The target was small ribosomal subunit protein uS8 from the Parcubacteria group, and the binder was a nanobody (VHH), numbered sequentially along its chain.

Target sequence: MFSHKLKKTDIMDPLANFFSQIKNAQMVNKETLKVPYAKLKLAIAEVLVRTGYLESVERQGREVSRRMLVVKLKKDEDHPAIFGIRKVSKLGQRVYLPHKKIWPVRSGYGLAIISTPKGLMTDKEARKQGVGGEVICEVW

Starting nanobody: QVQLVESGGALVQPGGSLRLSCAASGFALRIALVRWYRQAPGKEREWVAGMYVREGKTSYEDSVKGRFTISRDDARNTVYLQMNSLKPEDTAVYYCNVIIPRSYWGQGTQVTVSS

This is the structural model for those sequences.
């Protein structure tokens, strides 16, 4: 019997949920958002902190089943806002690009998050460092 | 150059109504996040209401729910704040904040609720 198990997250979109929670918090000018932890959420949030979309992010909690990701939104009114996300690489359909083929998202209005051997980074960072990788998502 | 102009502030009696406007030039409000803030004398500026304009999704601060409504007019590139059942506590300078993707602010419009 072939046992190619699909991950439970394949029938849910936890990344879309995560960004929806951030969008709602931005709309109501909320300072802090707590969501269930996931390694991918932390990595993406760290990119968003580095690029000025978020103030900070940290993992909270000692037990795996109770672990939370605490996202602090910026208080100043000059930060960019997140309007949407599009998953690019999907289970069973991965998208890999060499650095020369990575192009600006929405003519420069957003960013792509690229998984590289050096970690998750933006399309601009990947081009500057001359590394390619898997395109995880586009954020705008 | 992006510009925002708030208008519609006035002196009104308690129980009255006003409609504030936030008109934009230089970009389309339809694709923006619009937020309304107010600042009473001696107080910190506080969030009042917000709207992701394209989706039409709105949210309101508890003290204004049911009294204030955000709406939009895409043809005029304008977002409105309809304020009903006004109270003296609503007295403040009201600011429009527009995010696309950078944040922009208007100069504010004075609302005074007094007999």
């Amino acid at each position: 019997m072939f046992s190619h198990k699909l991950k439970k997250t394949d029938i849910m979109d936890p990344l879309a949920n995560f960004f929806s929670q951030i969008k709602n918090a931005q709309m109501v000018n909320k300072e802090t958002l707590k969501v269930p932890y996931a390694k991918l959420k932390l990595a993406i949030a760290e990119v968003l902190v580095r690029t000025g979309y978020l103030e900070s992010v940290e993992r909270q909690g000692r037990e795996v089943s109770r672990r939370m990701l605490v996202v602090k939104l910026k208080k100043d009114e000059d930060h960019p806002a997140i309007f949407g996300i599009r998953k690019v690489s999907k289970l069973g359909q991965r998208v890999y690009l060499p650095h020369k083929k990575i192009w600006p998202v929405r003519s420069g209005y957003g960013l792509a998050i690229i998984s590289t051997p050096k970690g998750l980074m933006t399309d601009k960072e990947a081009r500057k460092q001359g590394v390619g990788g898997e395109v995880i998502c586009e954020v705008w | 150059q992006v510009q925002l102009v708030e208008s519609g502030g006035a002196l009104v009696q308690p129980g009255g109504s006003l409609r504030l406007s936030c008109a934009a030039s230089g970009f389309a409000l339809r694709i923006a996040l619009v937020r309304w803030y107010r600042q009473a004398p001696g107080k910190e500026r506080e969030w009042v209401a917000g709207m992701y304009v394209r989706e039409g999704k709105t949210s309101y601060e508890d003290s204004v729910k049911g009294r204030f409504t955000i709406s939009r007019d895409d043809a005029r590139n304008t977002v409105y704040l309809q304020m009903n059942s006004l109270k003296p506590e609503d007295t403040a300078v009201y600011y429009c904040n527009v995010i696309i993707p950078r944040s922009y602010w208007g100069q504010g419009t004075q609302v005074t609720v007094s007999s």

The site on the target comprised helical residues Lys23, Asn24, Gln26, Met27 and Val28, strand residue Phe83, and loop residues Asn29, Asp76 to Ile82 and Tyr109. All structures and effects described here were computed, with outcomes judged at the predicted interface, and none was measured. Each mutant was compared with its parent, the best design up to that point.

The starting nanobody had no reliable placement on the target, so the residues replaced by p.Ile31Lys/p.Arg102His, in CDR1 and CDR3, had no assignable contacts. Computed binding went up, and this mutant became the parent. Lys31 grazed target Phe83, while His102 lay lightly against target Asp78, His79 and Pro80. Such marginal contacts did not explain the gain or show which substitution produced it.

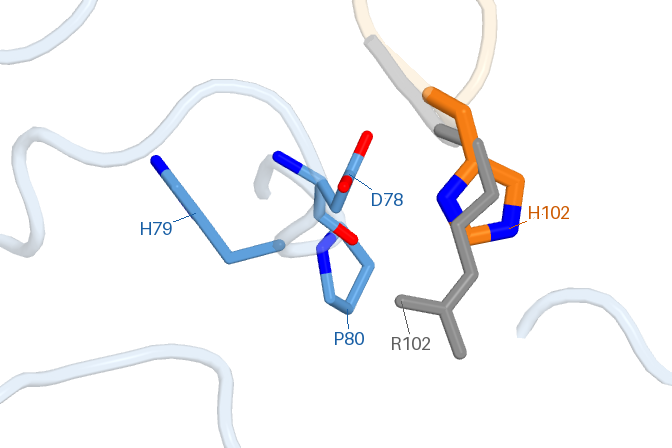
Close-up of p.Arg102His near target Asp78, His79 and Pro80, with the old side chain in gray, the new one in orange and target residues in blue. Throughout, dashed lines are the polar contacts of just the one model drawn; the text goes by what most predictions agree on, which may be fewer bonds.

In CDR3, p.Ile100Leu/p.Pro101His replaced an isoleucine that brushed target Phe83 and a proline that packed against target Tyr109 and formed a main-chain hydrogen bond with Ala81. The pair was expected to reduce affinity sharply. No dependable pose remained, possibly because changing adjacent residues together disturbed the way this loop met the target.

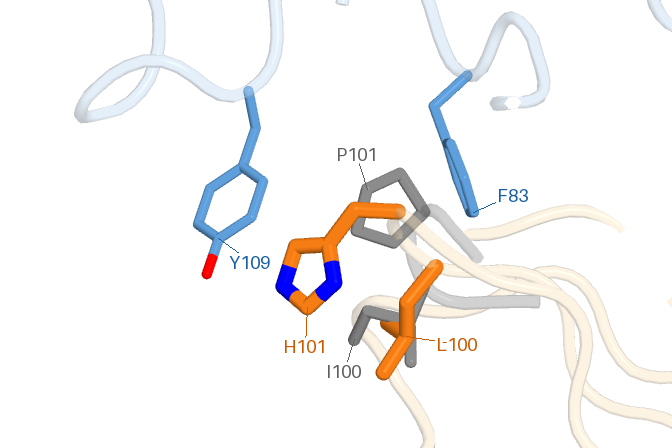
Substitutions p.Ile100Leu/p.Pro101His overlaid on the parent's pose, with target Phe83 and Tyr109.

Binder Arg35, in CDR1, lay against target Met27 and hydrogen-bonded to Asn29 and the Gln26 backbone, whereas Thr58, in CDR2, only skimmed Met27. With p.Arg35Ser/p.Thr58Pro, computed binding went down steeply. The mutant could not be placed reliably. Serine was probably too short to reach the partners of arginine, although proline could also have strained the CDR2 backbone.

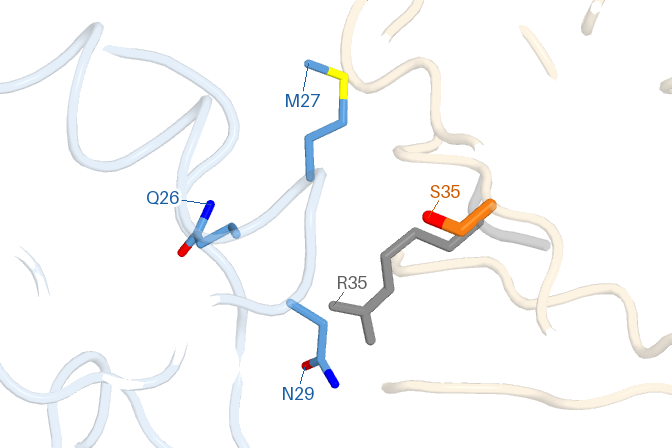
Substitution p.Arg35Ser overlaid on the parent's pose, with target Gln26, Met27 and Asn29.

Mutant p.Arg35Gln/p.Pro101Leu altered the same arginine together with the CDR3 proline that met target Ala81 and Tyr109. A large reduction in affinity was predicted, and the binding position was again uncertain. Glutamine can donate hydrogen bonds but lacks the reach and charge of arginine, which may have mattered alongside any effect of Leu101.

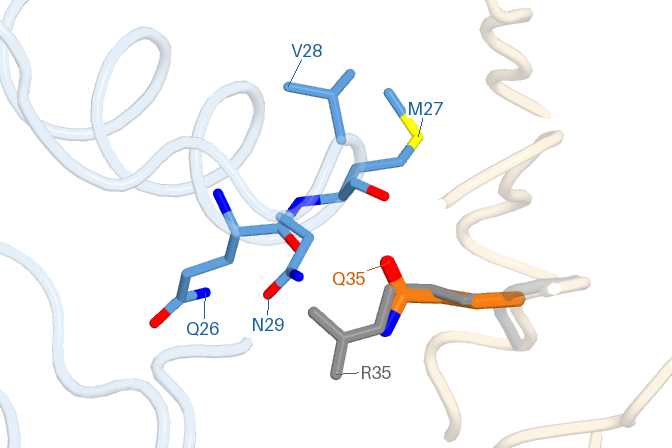
Substitution p.Arg35Gln overlaid on the parent's pose, with target Gln26, Met27, Val28 and Asn29.

Substitutions p.Arg35Gly/p.Thr58Ile removed the side chain that bonded to target Gln26 and Asn29 and put a hydrophobic residue where threonine had skimmed Met27. Computed binding went down, though less steeply than in the preceding Arg35 mutants. No trustworthy pose emerged. Glycine could supply none of the side-chain interactions of arginine, but the contacts did not explain why this decline was milder.

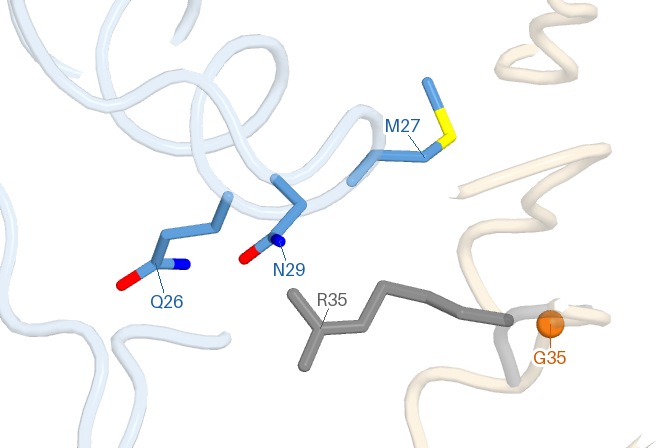
Substitution p.Arg35Gly overlaid on the parent's pose, with target Gln26, Met27 and Asn29.

In p.Arg35Ser/p.Gly50Leu, serine at position 35 was paired with a change to a CDR2 glycine at the edge of target Met27. This combination was expected to reduce affinity greatly, and its placement was unresolved. Leucine may have crowded the space beside Met27, but loss of the Arg35 hydrogen bonds was an equally plausible cause.

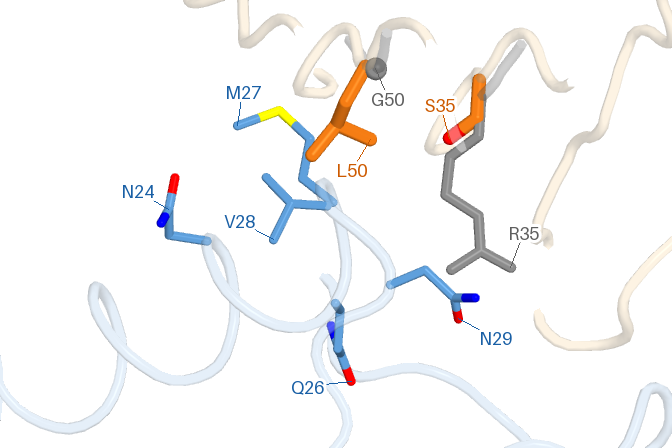
Substitutions p.Arg35Ser/p.Gly50Leu overlaid on the parent's pose, with target Asn24 and Gln26 to Asn29.

Binder Leu33, in CDR1, rested against target Gln26, Met27 and Phe83, while His102 made only glancing contact with the Asp78 to Pro80 loop. Exchanging their residue types, in p.Leu33His/p.His102Leu, sent computed binding far down. The model gave no firm pose. A polar imidazole probably suited the Met27 and Phe83 surface poorly, and Leu102 offered no side-chain hydrogen bond to the acidic loop.

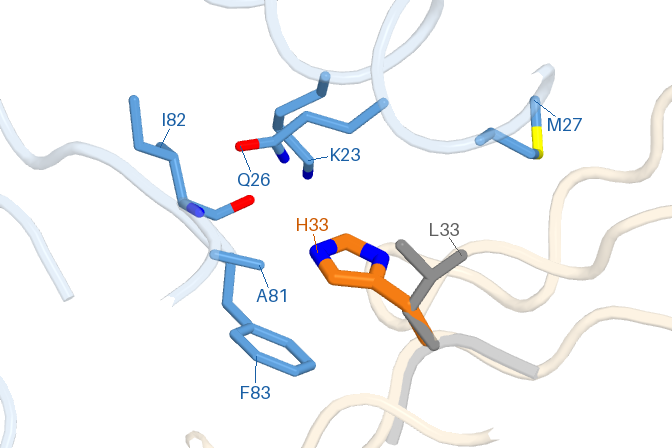
Substitution p.Leu33His overlaid on the parent's pose, with target Lys23, Gln26, Met27 and Ala81 to Phe83.

Mutant p.Ile99Leu/p.Pro101His changed a CDR3 isoleucine that just reached target Ala81 and Phe83, along with the proline that bonded to Ala81 and lay on Tyr109. It was expected to enhance affinity greatly and became the parent. Leu99 packed against target His79 and Ala81, and His101 kept the Tyr109 contact. The main-chain bond to Ala81 now came from binder Ile100, which also settled against Phe83. This suggested that CDR3 had shifted into a closer fit. His101 had also appeared in the unfavorable pairing with Leu100, so its effect seemed to depend on its neighbors.

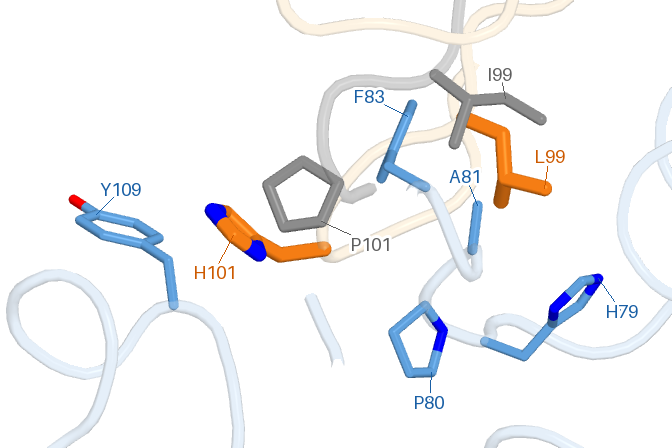
Close-up of p.Ile99Leu/p.Pro101His with target His79, Pro80, Ala81, Phe83 and Tyr109.

In CDR2, p.Tyr52His/p.Lys57Arg altered two well-engaged residues. Tyr52 packed against target Lys23, Met27 and Phe83 and hydrogen-bonded to Gln26 and the backbones of Lys23 and Ile82, while Lys57 bonded to Asn24 and lay along Met27. Computed binding went down markedly, and no credible pose was found. The smaller, more polar histidine may have covered the hydrophobic surface less well, or arginine may have fitted poorly beside Asn24.

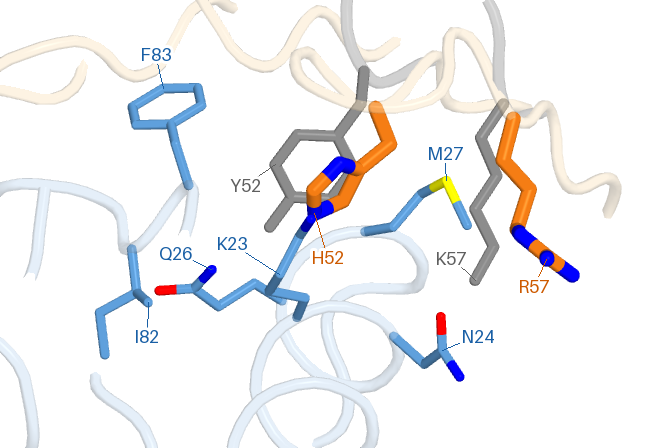
Substitutions p.Tyr52His/p.Lys57Arg overlaid on the parent's pose, with target Lys23, Asn24, Gln26, Met27, Ile82 and Phe83.

Binder Met51, in CDR2, had slight contact with target Met27, and Leu99 sat against His79 and Ala81. Their replacement in p.Met51Arg/p.Leu99Thr was expected to reduce affinity substantially. The resulting placement was unreliable. Threonine probably filled less of the space occupied by leucine, and a charge at position 51 could have unsettled CDR2.

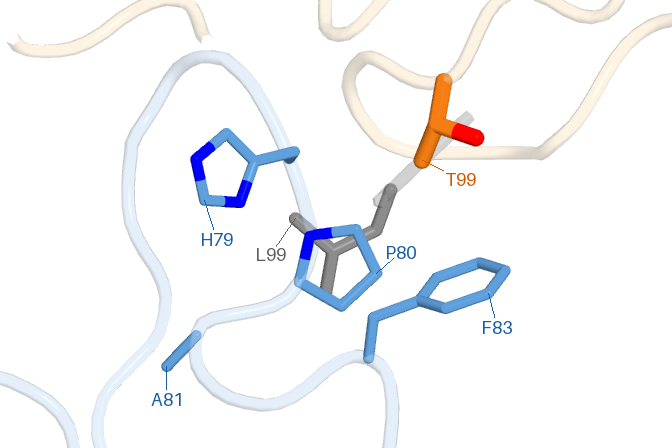
Close-up of p.Leu99Thr with target His79, Pro80, Ala81 and Phe83.

Substitutions p.Gly50Leu/p.Leu99Phe enlarged both the glycine bordering target Met27 and the leucine resting on His79 and Ala81. Computed binding fell far below that of the parent, with no well-defined pose. Steric crowding at either position was a reasonable explanation, but the two could not be separated.

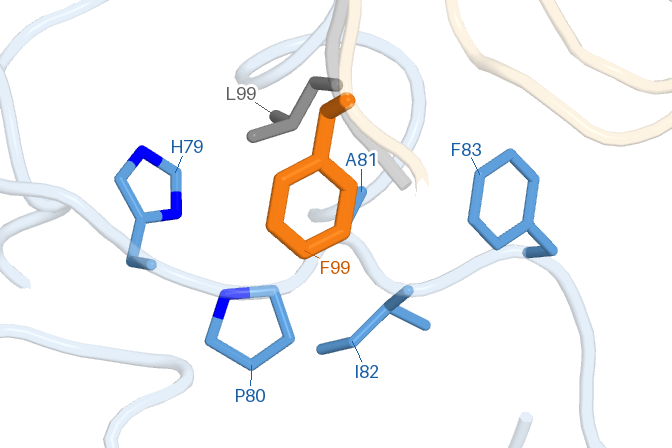
Substitution p.Leu99Phe overlaid on the parent's pose, with target His79 to Phe83.

In the current parent, Arg35 bonded to the target Gln26 backbone, and both it and CDR2 Ser59 packed against Met27. Mutant p.Arg35Lys/p.Ser59Leu was expected to reduce affinity strongly, even though local contacts increased. Lys35 retained the arginine's contacts and added hydrogen bonds to target Asn29 and the Met27 backbone, while Leu59 spread across Asn24, Met27 and Val28. Elsewhere, however, binder Leu33 and Ile100 lost their packing on target Phe83, and framework Trp47 lost its packing on Asn29. The local gains may have come at the cost of tilting the nanobody away from Phe83.

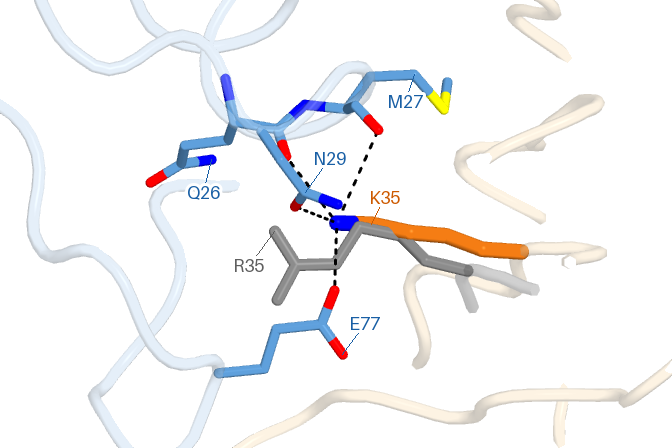
Close-up of p.Arg35Lys with target Gln26, Met27, Asn29 and Glu77.

Mutant p.Met51Trp/p.Leu99Ala placed a bulky ring where methionine had grazed target Met27 and shortened the side chain that met His79 and Ala81. Computed binding went down by a wide margin, and the position of the nanobody became uncertain. Alanine likely left a gap against the target loop, while tryptophan may have been too large for its place in CDR2.

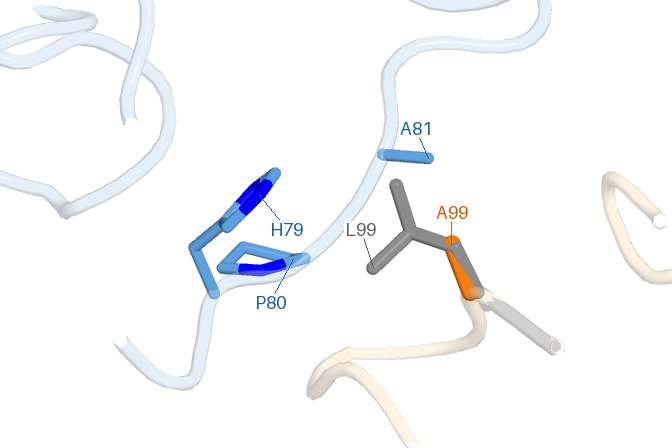
Substitution p.Leu99Ala overlaid on the parent's pose, with target His79, Pro80 and Ala81.

Substitutions p.Tyr52Phe/p.Ile100Leu removed the hydroxyl from the tyrosine that bonded to target Lys23, Gln26 and Ile82, and moved the branch point of the residue lying on Phe83. The pair was expected to enhance affinity and was carried forward. Phe52 lost the hydrogen bonds but still packed against target Lys23, Met27 and Phe83. Leu100, now flanked by Leu99 and His101, preserved both the Ala81 main-chain bond and the Phe83 contact. Ring packing therefore seemed more important than hydrogen bonding at position 52, perhaps because burying a hydroxyl costs favorable interactions with water. Neither substitution could be credited alone.

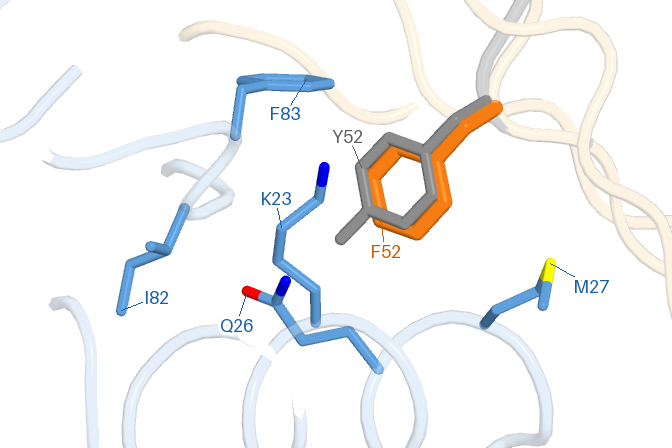
Close-up of p.Tyr52Phe with target Lys23, Gln26, Met27, Ile82 and Phe83.

Binder Glu55, in CDR2, formed a salt bridge with target Lys23, and His101 lay against Tyr109. With p.Glu55Trp/p.His101Tyr, computed binding went down sharply. Trp55 packed on target Phe83 and Tyr101 stayed on Tyr109, but the Lys23 salt bridge disappeared, as did another between framework Arg45 and target Asp76. The added aromatic contact apparently failed to compensate for these charge pairs.

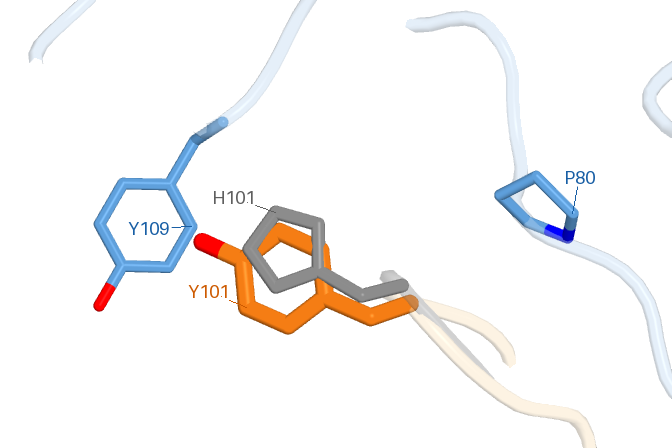
Close-up of p.His101Tyr with target Pro80 and Tyr109.

Mutant p.Arg35Met/p.Phe52Met put methionine in place of both the arginine bonded to the target Gln26 backbone and the ring covering Lys23, Met27 and Phe83. A large loss of affinity was predicted, and no convincing pose remained. Methionine offers neither a side-chain hydrogen-bond donor nor a flat, rigid face, so either replacement could have been responsible.

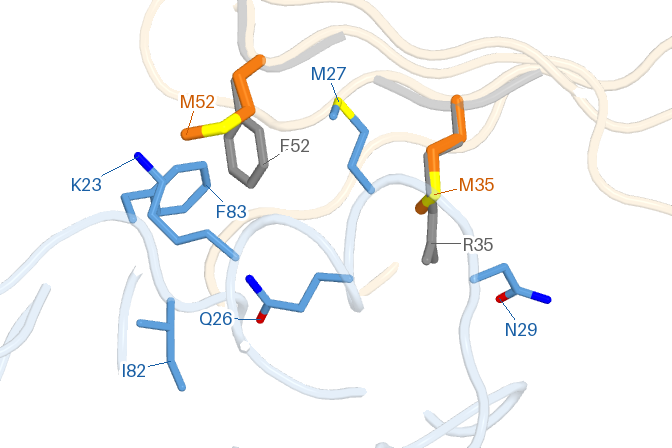
Substitutions p.Arg35Met/p.Phe52Met overlaid on the parent's pose, with target Lys23, Gln26, Met27, Asn29, Ile82 and Phe83.

In p.Ser59Tyr/p.Leu100Trp, large aromatics replaced the serine beside target Met27 and the leucine that packed on Phe83 and bonded through its backbone to Ala81. Computed binding went down heavily. The mutant lacked a reliable placement, plausibly because one or both rings exceeded the available space.

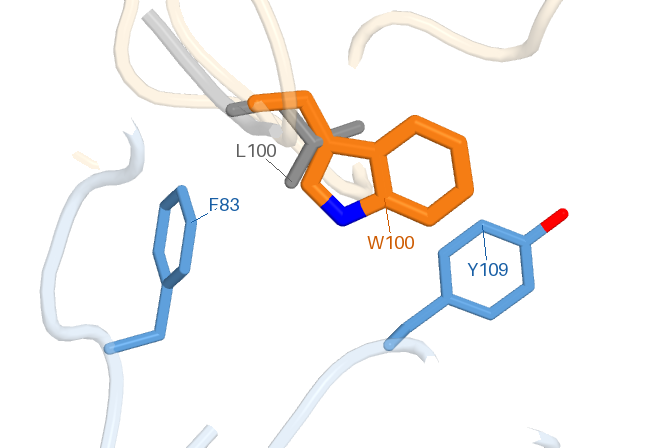
Close-up of p.Leu100Trp with target Phe83 and Tyr109.

The best design overall was p.Ile31Lys/p.Tyr52Phe/p.Ile99Leu/p.Ile100Leu/p.Pro101His/p.Arg102His. Its computed binding was far above that of the starting nanobody, and its interface was predicted with confidence.

Final nanobody: QVQLVESGGALVQPGGSLRLSCAASGFALRKALVRWYRQAPGKEREWVAGMFVREGKTSYEDSVKGRFTISRDDARNTVYLQMNSLKPEDTAVYYCNVLLHHSYWGQGTQVTVSS

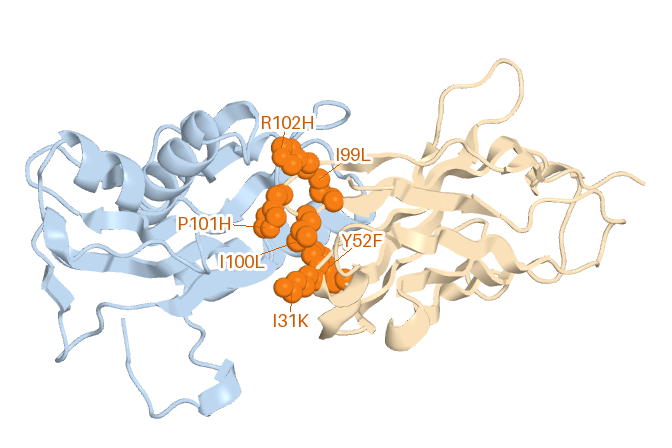
The final complex, with the target in pale blue, the binder in pale orange and side chains that differ from the start as orange spheres.

Overall, the predictions favored a binder that covered target Met27 and Phe83 with well-fitted hydrophobic side chains: leucine at position 33, a phenyl ring at 52 and leucine at 100. Polar interactions surrounded this patch. Binder Arg35 bonded to the target Gln26 backbone, Lys57 to Asn24, and Glu55 paired with Lys23, while a small Ser59 sat beside Met27. The framework also contributed, with Tyr37 bonding to target Asn29, Trp47 packing on Met27 to Asn29 and bonding to the Met27 backbone, and Arg45 pairing with Asp76.

Along the target loop, the favored CDR3 placed a medium-sized aliphatic Leu99 on His79 and Ala81, the backbone of residue 100 against Ala81, and His101 on Tyr109. Binder His102 and the Ser103 backbone hydrogen-bonded to target Asp78.

The predictions disfavored every mutant that replaced Arg35, Leu33 or Glu55, moved away from Leu99, put histidine or methionine at 52, or added bulk at 50, 51 or 59. Because substitutions always came in pairs, these preferences remained inferences about individual positions. Extra local contacts were not favored when they came with the loss of Phe83 packing or the flanking salt bridges.